# Nanobody binding at the helix and strand of an ACT domain

The site on this ACT domain-containing protein from Pseudomonadota posed a mixed chemical problem. A helix displayed nonpolar side chains beside charged ones, while a neighboring strand exposed backbone hydrogen-bonding groups among arginines and a histidine. The binder, a nanobody (VHH), faced both surfaces at once. Every structure described here was a computer model of the complex, and every binding outcome was predicted from such models, not measured.

Target sequence: MAAHAAASAQAESSLSRPTSYRALFYVTGVADPGLLPRLIEPVAKMGHVPTRVHASRESGDGSEVAVDLRLKGVNRRTAQLVEHALRATVGVRQVIAVVEPED

Starting nanobody: EVKLVESGGGLVQPGGSLRLSCAASGGTGSLIYAGWYRQTPGKQRDLVADIFSTGRTNYGDSVKGRFTISRDNTKNTVYLQMNSLKPEDTAVYYCARLEERPTGTTIDLEAYWGQGTQVTVSS

A model of the two together, with the target as the first chain:
């Protein structure tokens, strides 16, 4: 009785919380042909492929690139791990993350 | 519209071999990244092997030495050669590709996934 009721309460609690998120990572770093593979590789090792990757060379002195990297279908913990991995990537200067529940 | 078709799956005895293929149609052919992933019911999708346009490859720990990823750009196809198959390799295998879309001074990659192909290793 109590074990069954507890399992039911747990299931209802899980349904009321988002279990899937979309994440947008805005990454700036050194203009270097190895940067995109280095950003993609740790995400791939976690079992995820970005739905989109958009990179553009920043104006100014041309030494910097901006990368818009998008994920779907991740849990909040995974999004946090990805953000950490991106920040730790050689050549990355800044990461800004926007993580939202999926519609 | 890029479409990916996996093939080569099936039922095989332990110790056997299979070669999976992931053919792309309707694409530009500018392959930046391709990966094979596998998933069993109730578990997260795991990276099996991947290959970058630079030639760099990575393998999951459980498949190193047994599986080889390769590509044939003339056929726009990525392969996974699976040797010494074990029951624990049983899964649905998916290919994923990041294809470069031609743009001026920017790089724009979009992900495409195949439908999945079942591999079953059972005596």
């Amino acid at each position: 009785m109590a074990a069954h009721a507890a399992a039911s309460a747990q299931a209802e609690s899980s349904l009321s919380r988002p279990t899937s998120y979309r994440a947008l990572f805005y990454v700036t770093g050194v203009a270097d042909p190895g940067l995109l593979p280095r950003l993609i590789e740790p995400v791939a090792k976690m079992g995820h492929v970005p739905t989109r990757v958009h990179a553009s060379r920043e104006s100014g002195d041309g030494s910097e690139v901006a990368v818009d990297l998008r994920l779907k279908g991740v849990n909040r913990r995974t999004a946090q791990l990805v953000e950490h991995a991106l920040r730790a990537t050689v050549g990355v200067r800044q990461v800004i993350a926007v993580v939202e529940p999926e519609d | 519209e890029v479409k990916l078709v996996e093939s080569g799956g099936g039922l095989v005895q332990p110790g056997g071999s299979l070669r999976l293929s992931c053919a792309a149609s309707g694409g530009t052919g500018s392959l930046i990244y391709a990966g094979w992933y596998r998933q069993t019911p109730g578990k997260q999708r795991d990276l099996v092997a991947d290959i970058f346009s630079t030639g760099r490859t990575n393998y999951g720990d459980s498949v190193k030495g047994r599986f080889t990823i390769s590509r044939d750009n003339t056929k726009n196809t990525v392969y996974l050669q699976m040797n010494s198959l074990k029951p624990e390799d049983t899964a649905v295998y998916y290919c994923a590709r990041l294809e470069e879309r031609p743009t001026g001074t920017t790089i724009d990659l979009e992900a495409y996934w195949g439908q999945g192909t079942q591999v079953t290793v059972s005596s």

Numbering ran sequentially along each chain and followed no antibody scheme. In the starting model, the binder's CDR1 and CDR2 loops met the target helix between Pro37 and Lys45, and framework residues covered the target loop at Gly47 and Val49. CDR3 paired with the target strand through backbone hydrogen bonds to Thr51, Val53 and Ala55.

## The base and middle of CDR3

Swapping Ala96→Tyr, at the base of CDR3, gave a far poorer predicted binder than the starting design. The alanine had only grazed target Val49, and with tyrosine the nanobody could not be placed reliably on the target. A large ring probably did not fit in the space that had held a methyl group.

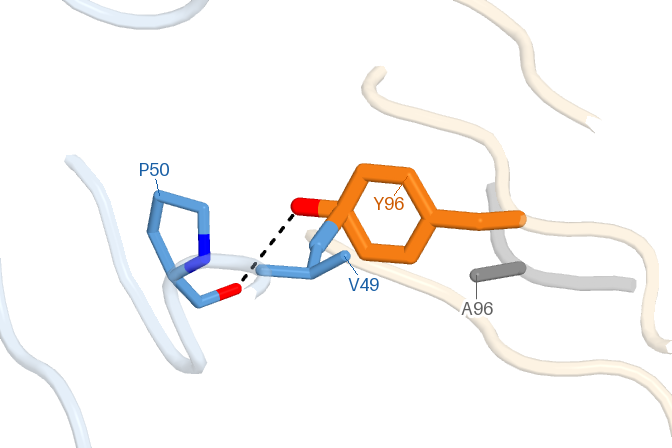
The binder's Ala96→Tyr swap with target Val49 and Pro50, showing the old side chain in gray, the new one in orange and target residues in blue. Throughout, dashed lines are the polar contacts of just the one model drawn; some don't hold up in repeat predictions, and the text doesn't count them.

The CDR3 pair Pro102→Arg and Thr105→Asp was computed to be favorable, and this variant became the running best. Position 102 made no lasting contact with the target before or after. Asp105 rested against target Arg57, which the threonine had hardly reached, and binder Asp108 gained a hydrogen bond to target His54. The loop may have settled more closely along the strand, but neither swap could be credited separately.

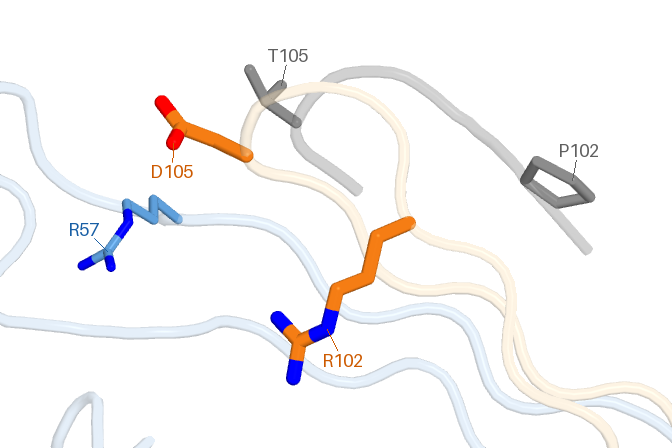
The binder's Pro102→Arg and Thr105→Asp swaps with target Arg57.

## CDR1 and the nonpolar patch

Ile32→Val in CDR1 left predicted binding about the same as in the running best. Neither side chain engaged the target consistently, so trimming one carbon removed no contact. Isoleucine was retained.

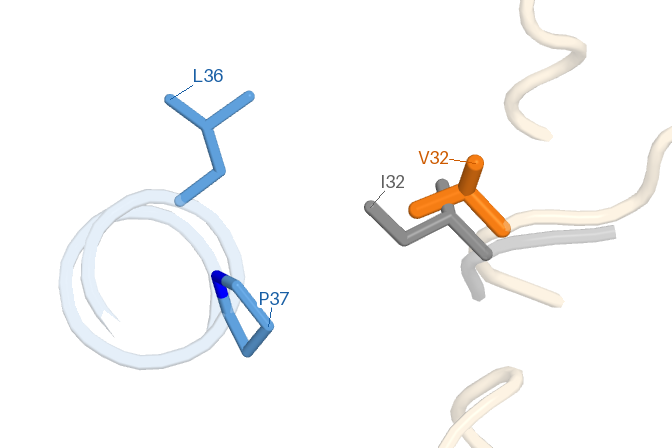
The binder's Ile32→Val swap with target Leu36 and Pro37.

A variant combining Tyr33→Val in CDR1 with Leu98→Glu in CDR3 was predicted to bind far more weakly. Tyr33 had covered target Ile40 and Ala44, and Leu98 had lain against target Ile40 and Val49. The variant yielded no dependable binding geometry. Shrinking one side chain and putting a charge on the other plausibly spoiled the fit to this nonpolar patch, although their shares of the loss were unknown.

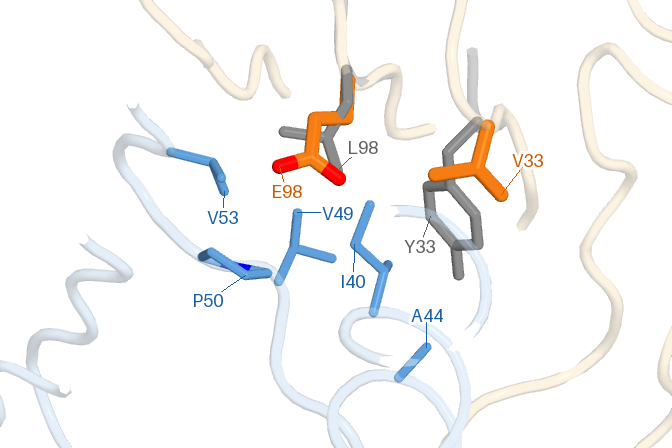
The Tyr33→Val and Leu98→Glu variant laid onto the earlier design's pose, with target Ile40, Ala44, Val49, Pro50 and Val53.

## CDR3 where strand meets helix

With Ile107→Met in CDR3, predicted binding was weaker. Isoleucine had made a backbone hydrogen bond with target Ala55 while its side chain touched target Leu36 on the helix. Methionine kept the hydrogen bond but lost the Leu36 contact, and binder Asp105 no longer leaned on target Arg57. Isoleucine branches at its β-carbon, which favors an extended backbone, so the more flexible methionine may have supported the strand pairing less well.

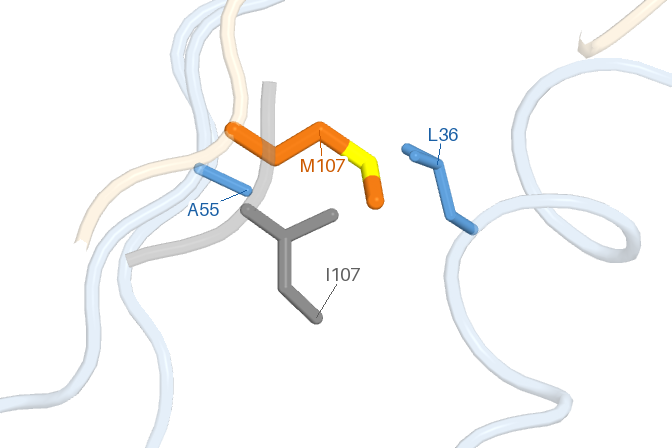
The binder's Ile107→Met swap with target Leu36 and Ala55.

Together, Asp105→Glu and Ile107→Asn were computed to be strongly unfavorable. The nanobody sat differently on the target, and Glu105 had no stable partner in place of target Arg57. Asn107 formed hydrogen bonds involving backbone with target Arg52 and Arg70, replacing the contacts with Leu36 and Ala55. A polar amide was probably a poor substitute for the branched hydrocarbon, but the swap at 105 may also have contributed.

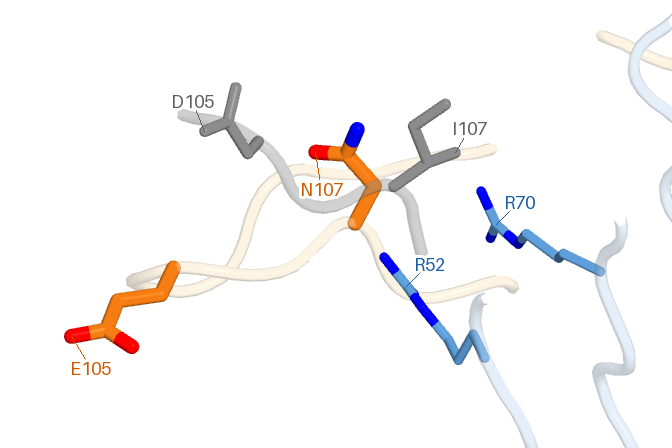
Asp105→Glu and Ile107→Asn, with the old binder laid onto the new pose beside target Arg52 and Arg70.

Ile107→Val made little difference to predicted binding. Valine preserved both the contact with target Leu36 and the backbone bond to target Ala55, consistent with a preference for a β-branched, nonpolar residue here. The running best kept isoleucine.

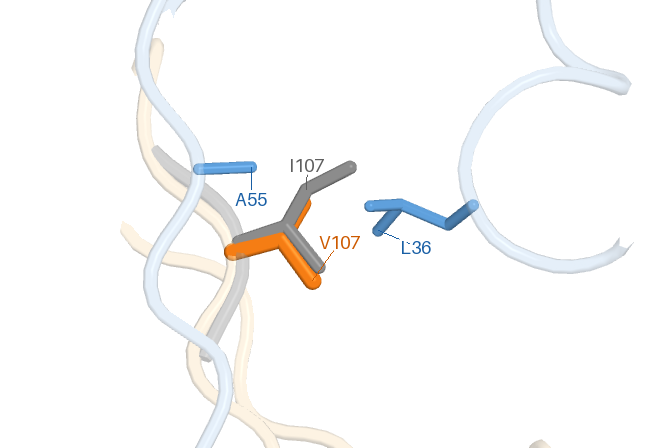
The binder's Ile107→Val swap with target Leu36 and Ala55.

## CDR2 against the helix

The CDR2 swap Phe52→Asn produced a much poorer predicted binder. The phenyl ring had spread across target Pro37, Ile40 and Glu41. With asparagine, the complex adopted another arrangement, in which the new residue touched and hydrogen-bonded to target Glu100. That polar contact apparently could not make up for losing broad coverage of the helix.

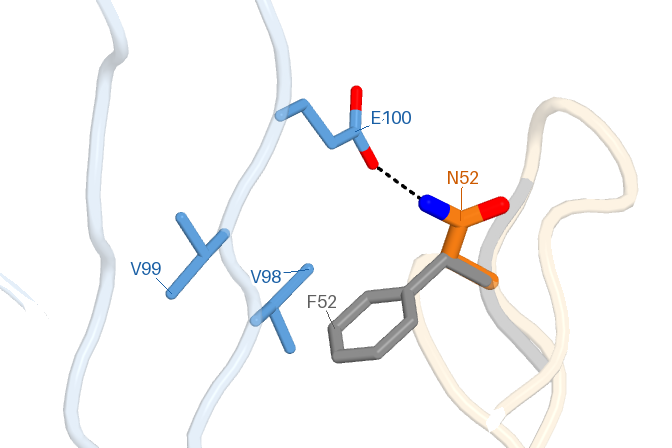
Phe52→Asn, with the old binder laid onto the new pose beside target Val98, Val99 and Glu100.

For Phe52→Ile, predicted binding was far weaker than in the running best. No trustworthy placement emerged, so new contacts could not be assigned. Because isoleucine is also nonpolar, the two variants at this position suggested that hydrophobicity was not enough, and that the helix favored the reach and flat face of the ring.

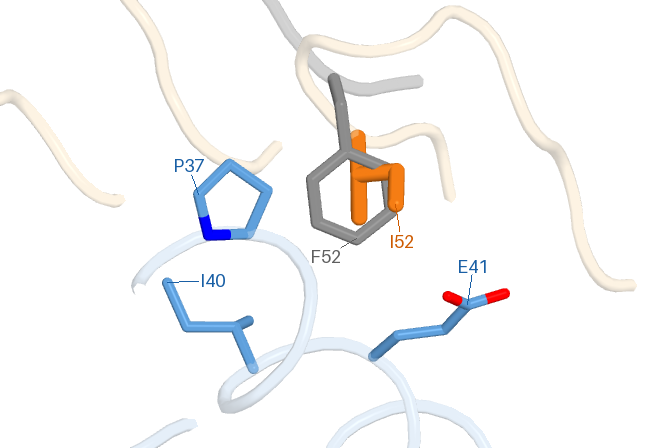
The binder's Phe52→Ile swap with target Pro37, Ile40 and Glu41.

Combining Arg56→Ser in CDR2 with Ile107→Val in CDR3 was computed to be roughly neutral, and neither swap was carried forward. Serine gave up the arginine's packing and salt bridge with target Glu41. Val107 kept its backbone bond to target Ala55 but in this variant missed Leu36. Neither lost interaction therefore seemed essential. Salt bridges can contribute little overall because both charges must shed some water to pair.

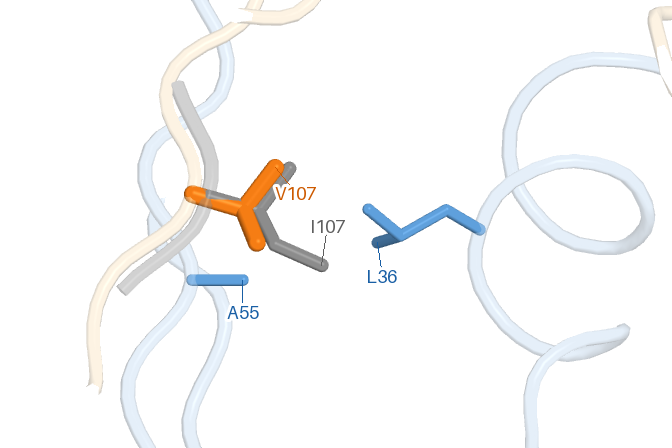
The binder's Ile107→Val swap with target Leu36 and Ala55.

## CDR3 near the end of the strand

The variant carrying Gly104→Glu in CDR3 was predicted to bind more tightly and became the running best. Neither residue made a persistent target contact, and binder Asp105 stopped packing against target Arg57, although their backbones were hydrogen-bonded. The contacts did not explain the gain. Reduced loop flexibility or longer-range attraction to the strand's arginines remained possibilities.

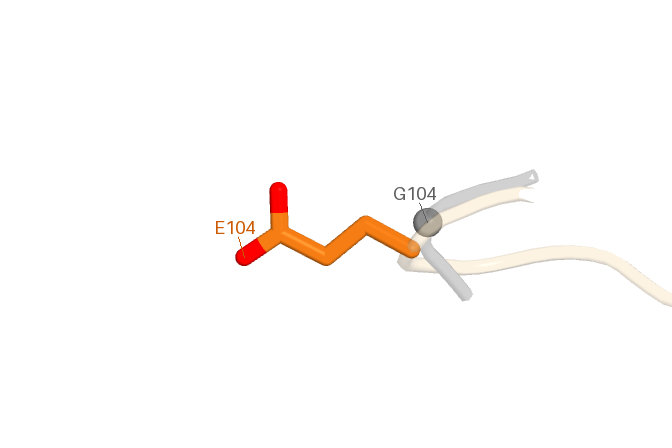
The binder's Gly104→Glu swap, with no target residue close enough to be drawn.

The adjacent swaps Asp105→Gly and Thr106→Ser were computed to be unfavorable. Gly105 merely brushed target Ser56 and Arg57, without the backbone bond that aspartate had made to Arg57. Ser106 still met target Ser56 but lost the threonine's contact with His54. Binder Asp108 also lost its hydrogen bond and packing with that histidine, while binder Asn58 gained contact with target Glu41. Two smaller residues with more backbone freedom may have loosened this stretch of CDR3.

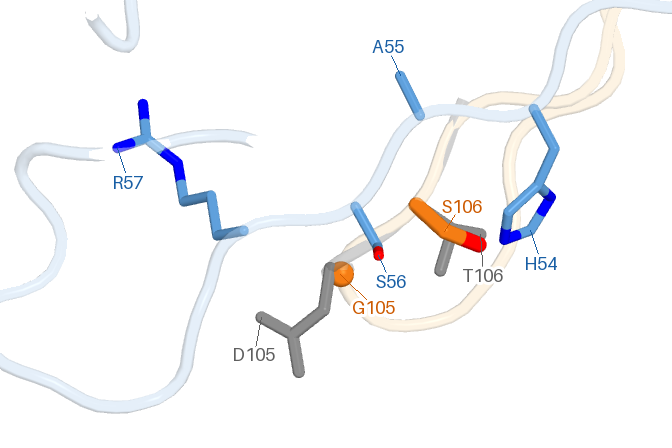
The binder's Asp105→Gly and Thr106→Ser swaps with target His54, Ala55, Ser56 and Arg57.

## CDR1 at the start of the helix

Ile32→Phe in CDR1 gave a better predicted binder, which became the running best. Where isoleucine had made no regular contact, the ring reached target Leu36, Pro37 and Ile40. Nearby, binder Tyr33 lost contact with target Ile40, and binder Asn58 gained packing against target Glu41. Binder Arg56 ceased packing on Glu41 and no longer lay near the like charge of target Lys45. Since valine at 32 had been neutral, the likeliest explanation was that a larger side chain spanned the gap to a nonpolar surface.

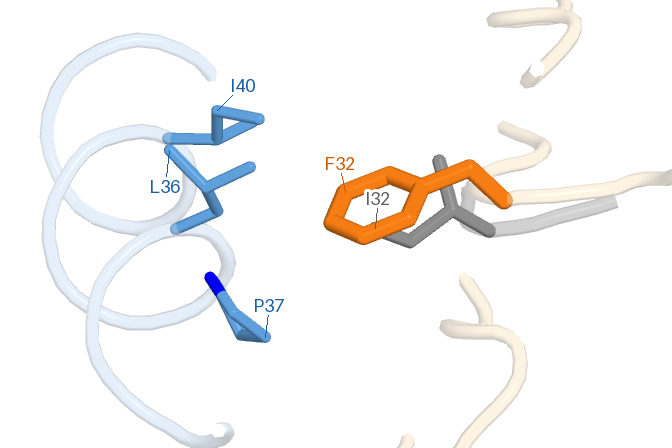
The binder's Ile32→Phe swap with target Leu36, Pro37 and Ile40.

## Polar contacts along the strand and helix

Predicted binding held about steady with Ala111→Gly in CDR3. The backbone hydrogen bond to target Thr51 survived, although the alanine's packing against that residue disappeared. Binder Ala96 gained contact with target Val49, while binder Asn58 lost its packing on target Glu41. The methyl group seemed dispensable, but the running best kept it.

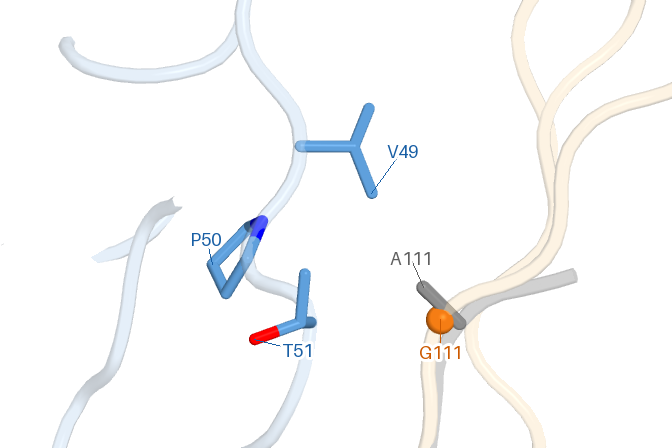
The binder's Ala111→Gly swap with target Val49, Pro50 and Thr51.

In CDR2, Asn58→His gave a comparable predicted binder and was not adopted. Histidine stayed against target Glu41 without the hydrogen bond that asparagine had supplied, suggesting that this bond added little net stability.

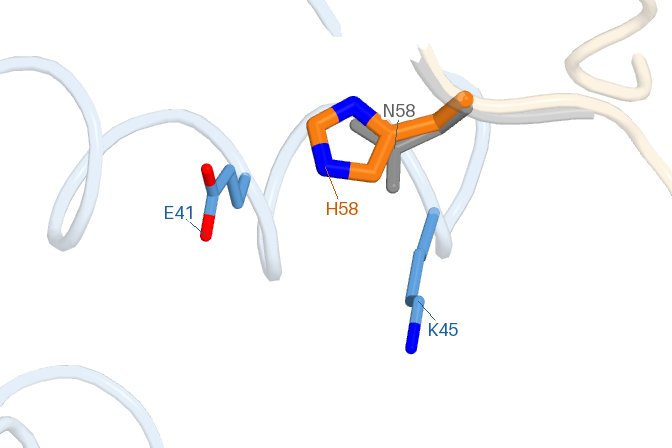
The binder's Asn58→His swap with target Glu41 and Lys45.

The CDR3 charge reversal Asp105→Arg was computed to have little effect, and aspartate stayed. Both residues bonded to target Arg57 backbone to backbone, an interaction that does not require a particular charge. This argued against an important attraction between the aspartate's carboxylate and Arg57 in the running best.

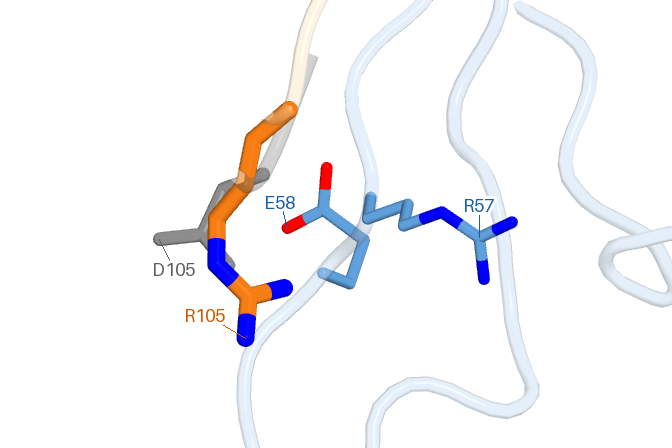
The binder's Asp105→Arg swap with target Arg57 and Glu58.

The Glu110→Asp variant in CDR3 was predicted to bind about as tightly as the running best, which kept glutamate. The shorter side chain no longer lay along target Arg52 but still formed the salt bridge with it. Length appeared to matter little as long as the acid reached its partner.

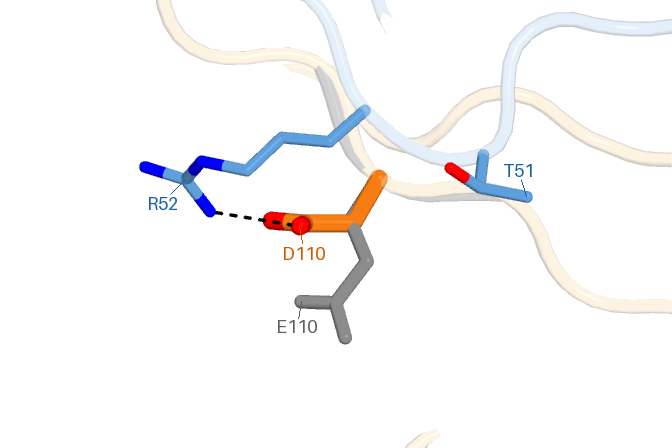
The binder's Glu110→Asp swap with target Thr51 and Arg52.

With Asp108→Asn and Glu110→Lys together in CDR3, predicted binding was much weaker. Asp108 had touched and hydrogen-bonded to target His54, and Glu110 had paired with target Arg52. The variant bound in a different orientation in the model, with Asn108 hydrogen-bonded to Arg52 and Lys110 only skimming target Tyr26 and Glu58. Removing two acids and introducing a positive charge near Arg52 probably disfavored the original arrangement, though neither swap was tested alone.

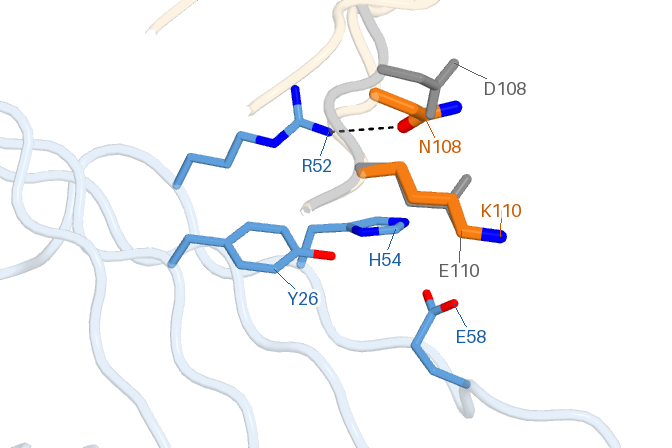
Asp108→Asn and Glu110→Lys, with the old binder laid onto the new pose beside target Tyr26, Arg52, His54 and Glu58.

## The whole interface

The best design overall carried Ile32→Phe, Pro102→Arg, Gly104→Glu and Thr105→Asp. It was a far better predicted binder than the start, and its interface was modeled with confidence.

Final nanobody: EVKLVESGGGLVQPGGSLRLSCAASGGTGSLFYAGWYRQTPGKQRDLVADIFSTGRTNYGDSVKGRFTISRDNTKNTVYLQMNSLKPEDTAVYYCARLEERRTEDTIDLEAYWGQGTQVTVSS

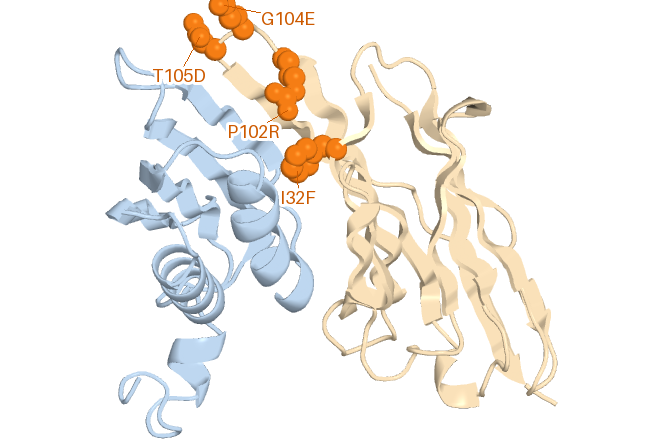
The final complex, with the target in pale blue, the binder in pale orange and side chains that differ from the start as orange spheres.

On the target helix, the predictions favored broad nonpolar coverage of Leu36, Pro37 and Ile40, with phenylalanine outperforming the smaller residues tried at binder positions 32 and 52. Binder Tyr33 and Leu98 extended that coverage toward target Ala44 and Val49, supported by framework Tyr37, Leu47 and Trp113. Position 96 was better left small.

Along the target strand, the predictions favored backbone pairing through binder positions 105, 107, 109 and 111, with a β-branched nonpolar residue at 107. They also favored keeping binder Thr106 and Asp108 beside target His54 and an acid at 110 facing target Arg52, although that evidence came largely from paired swaps. Binder Glu104 was preferred to glycine without a direct contact, while positions 56, 58, 105 and 111 each tolerated a different side chain. The changes to avoid were bulk at 96, loss of the rings over the helix, and combinations that put charge into the nonpolar patch, loosened the paired stretch of CDR3 or turned its acidic face positive.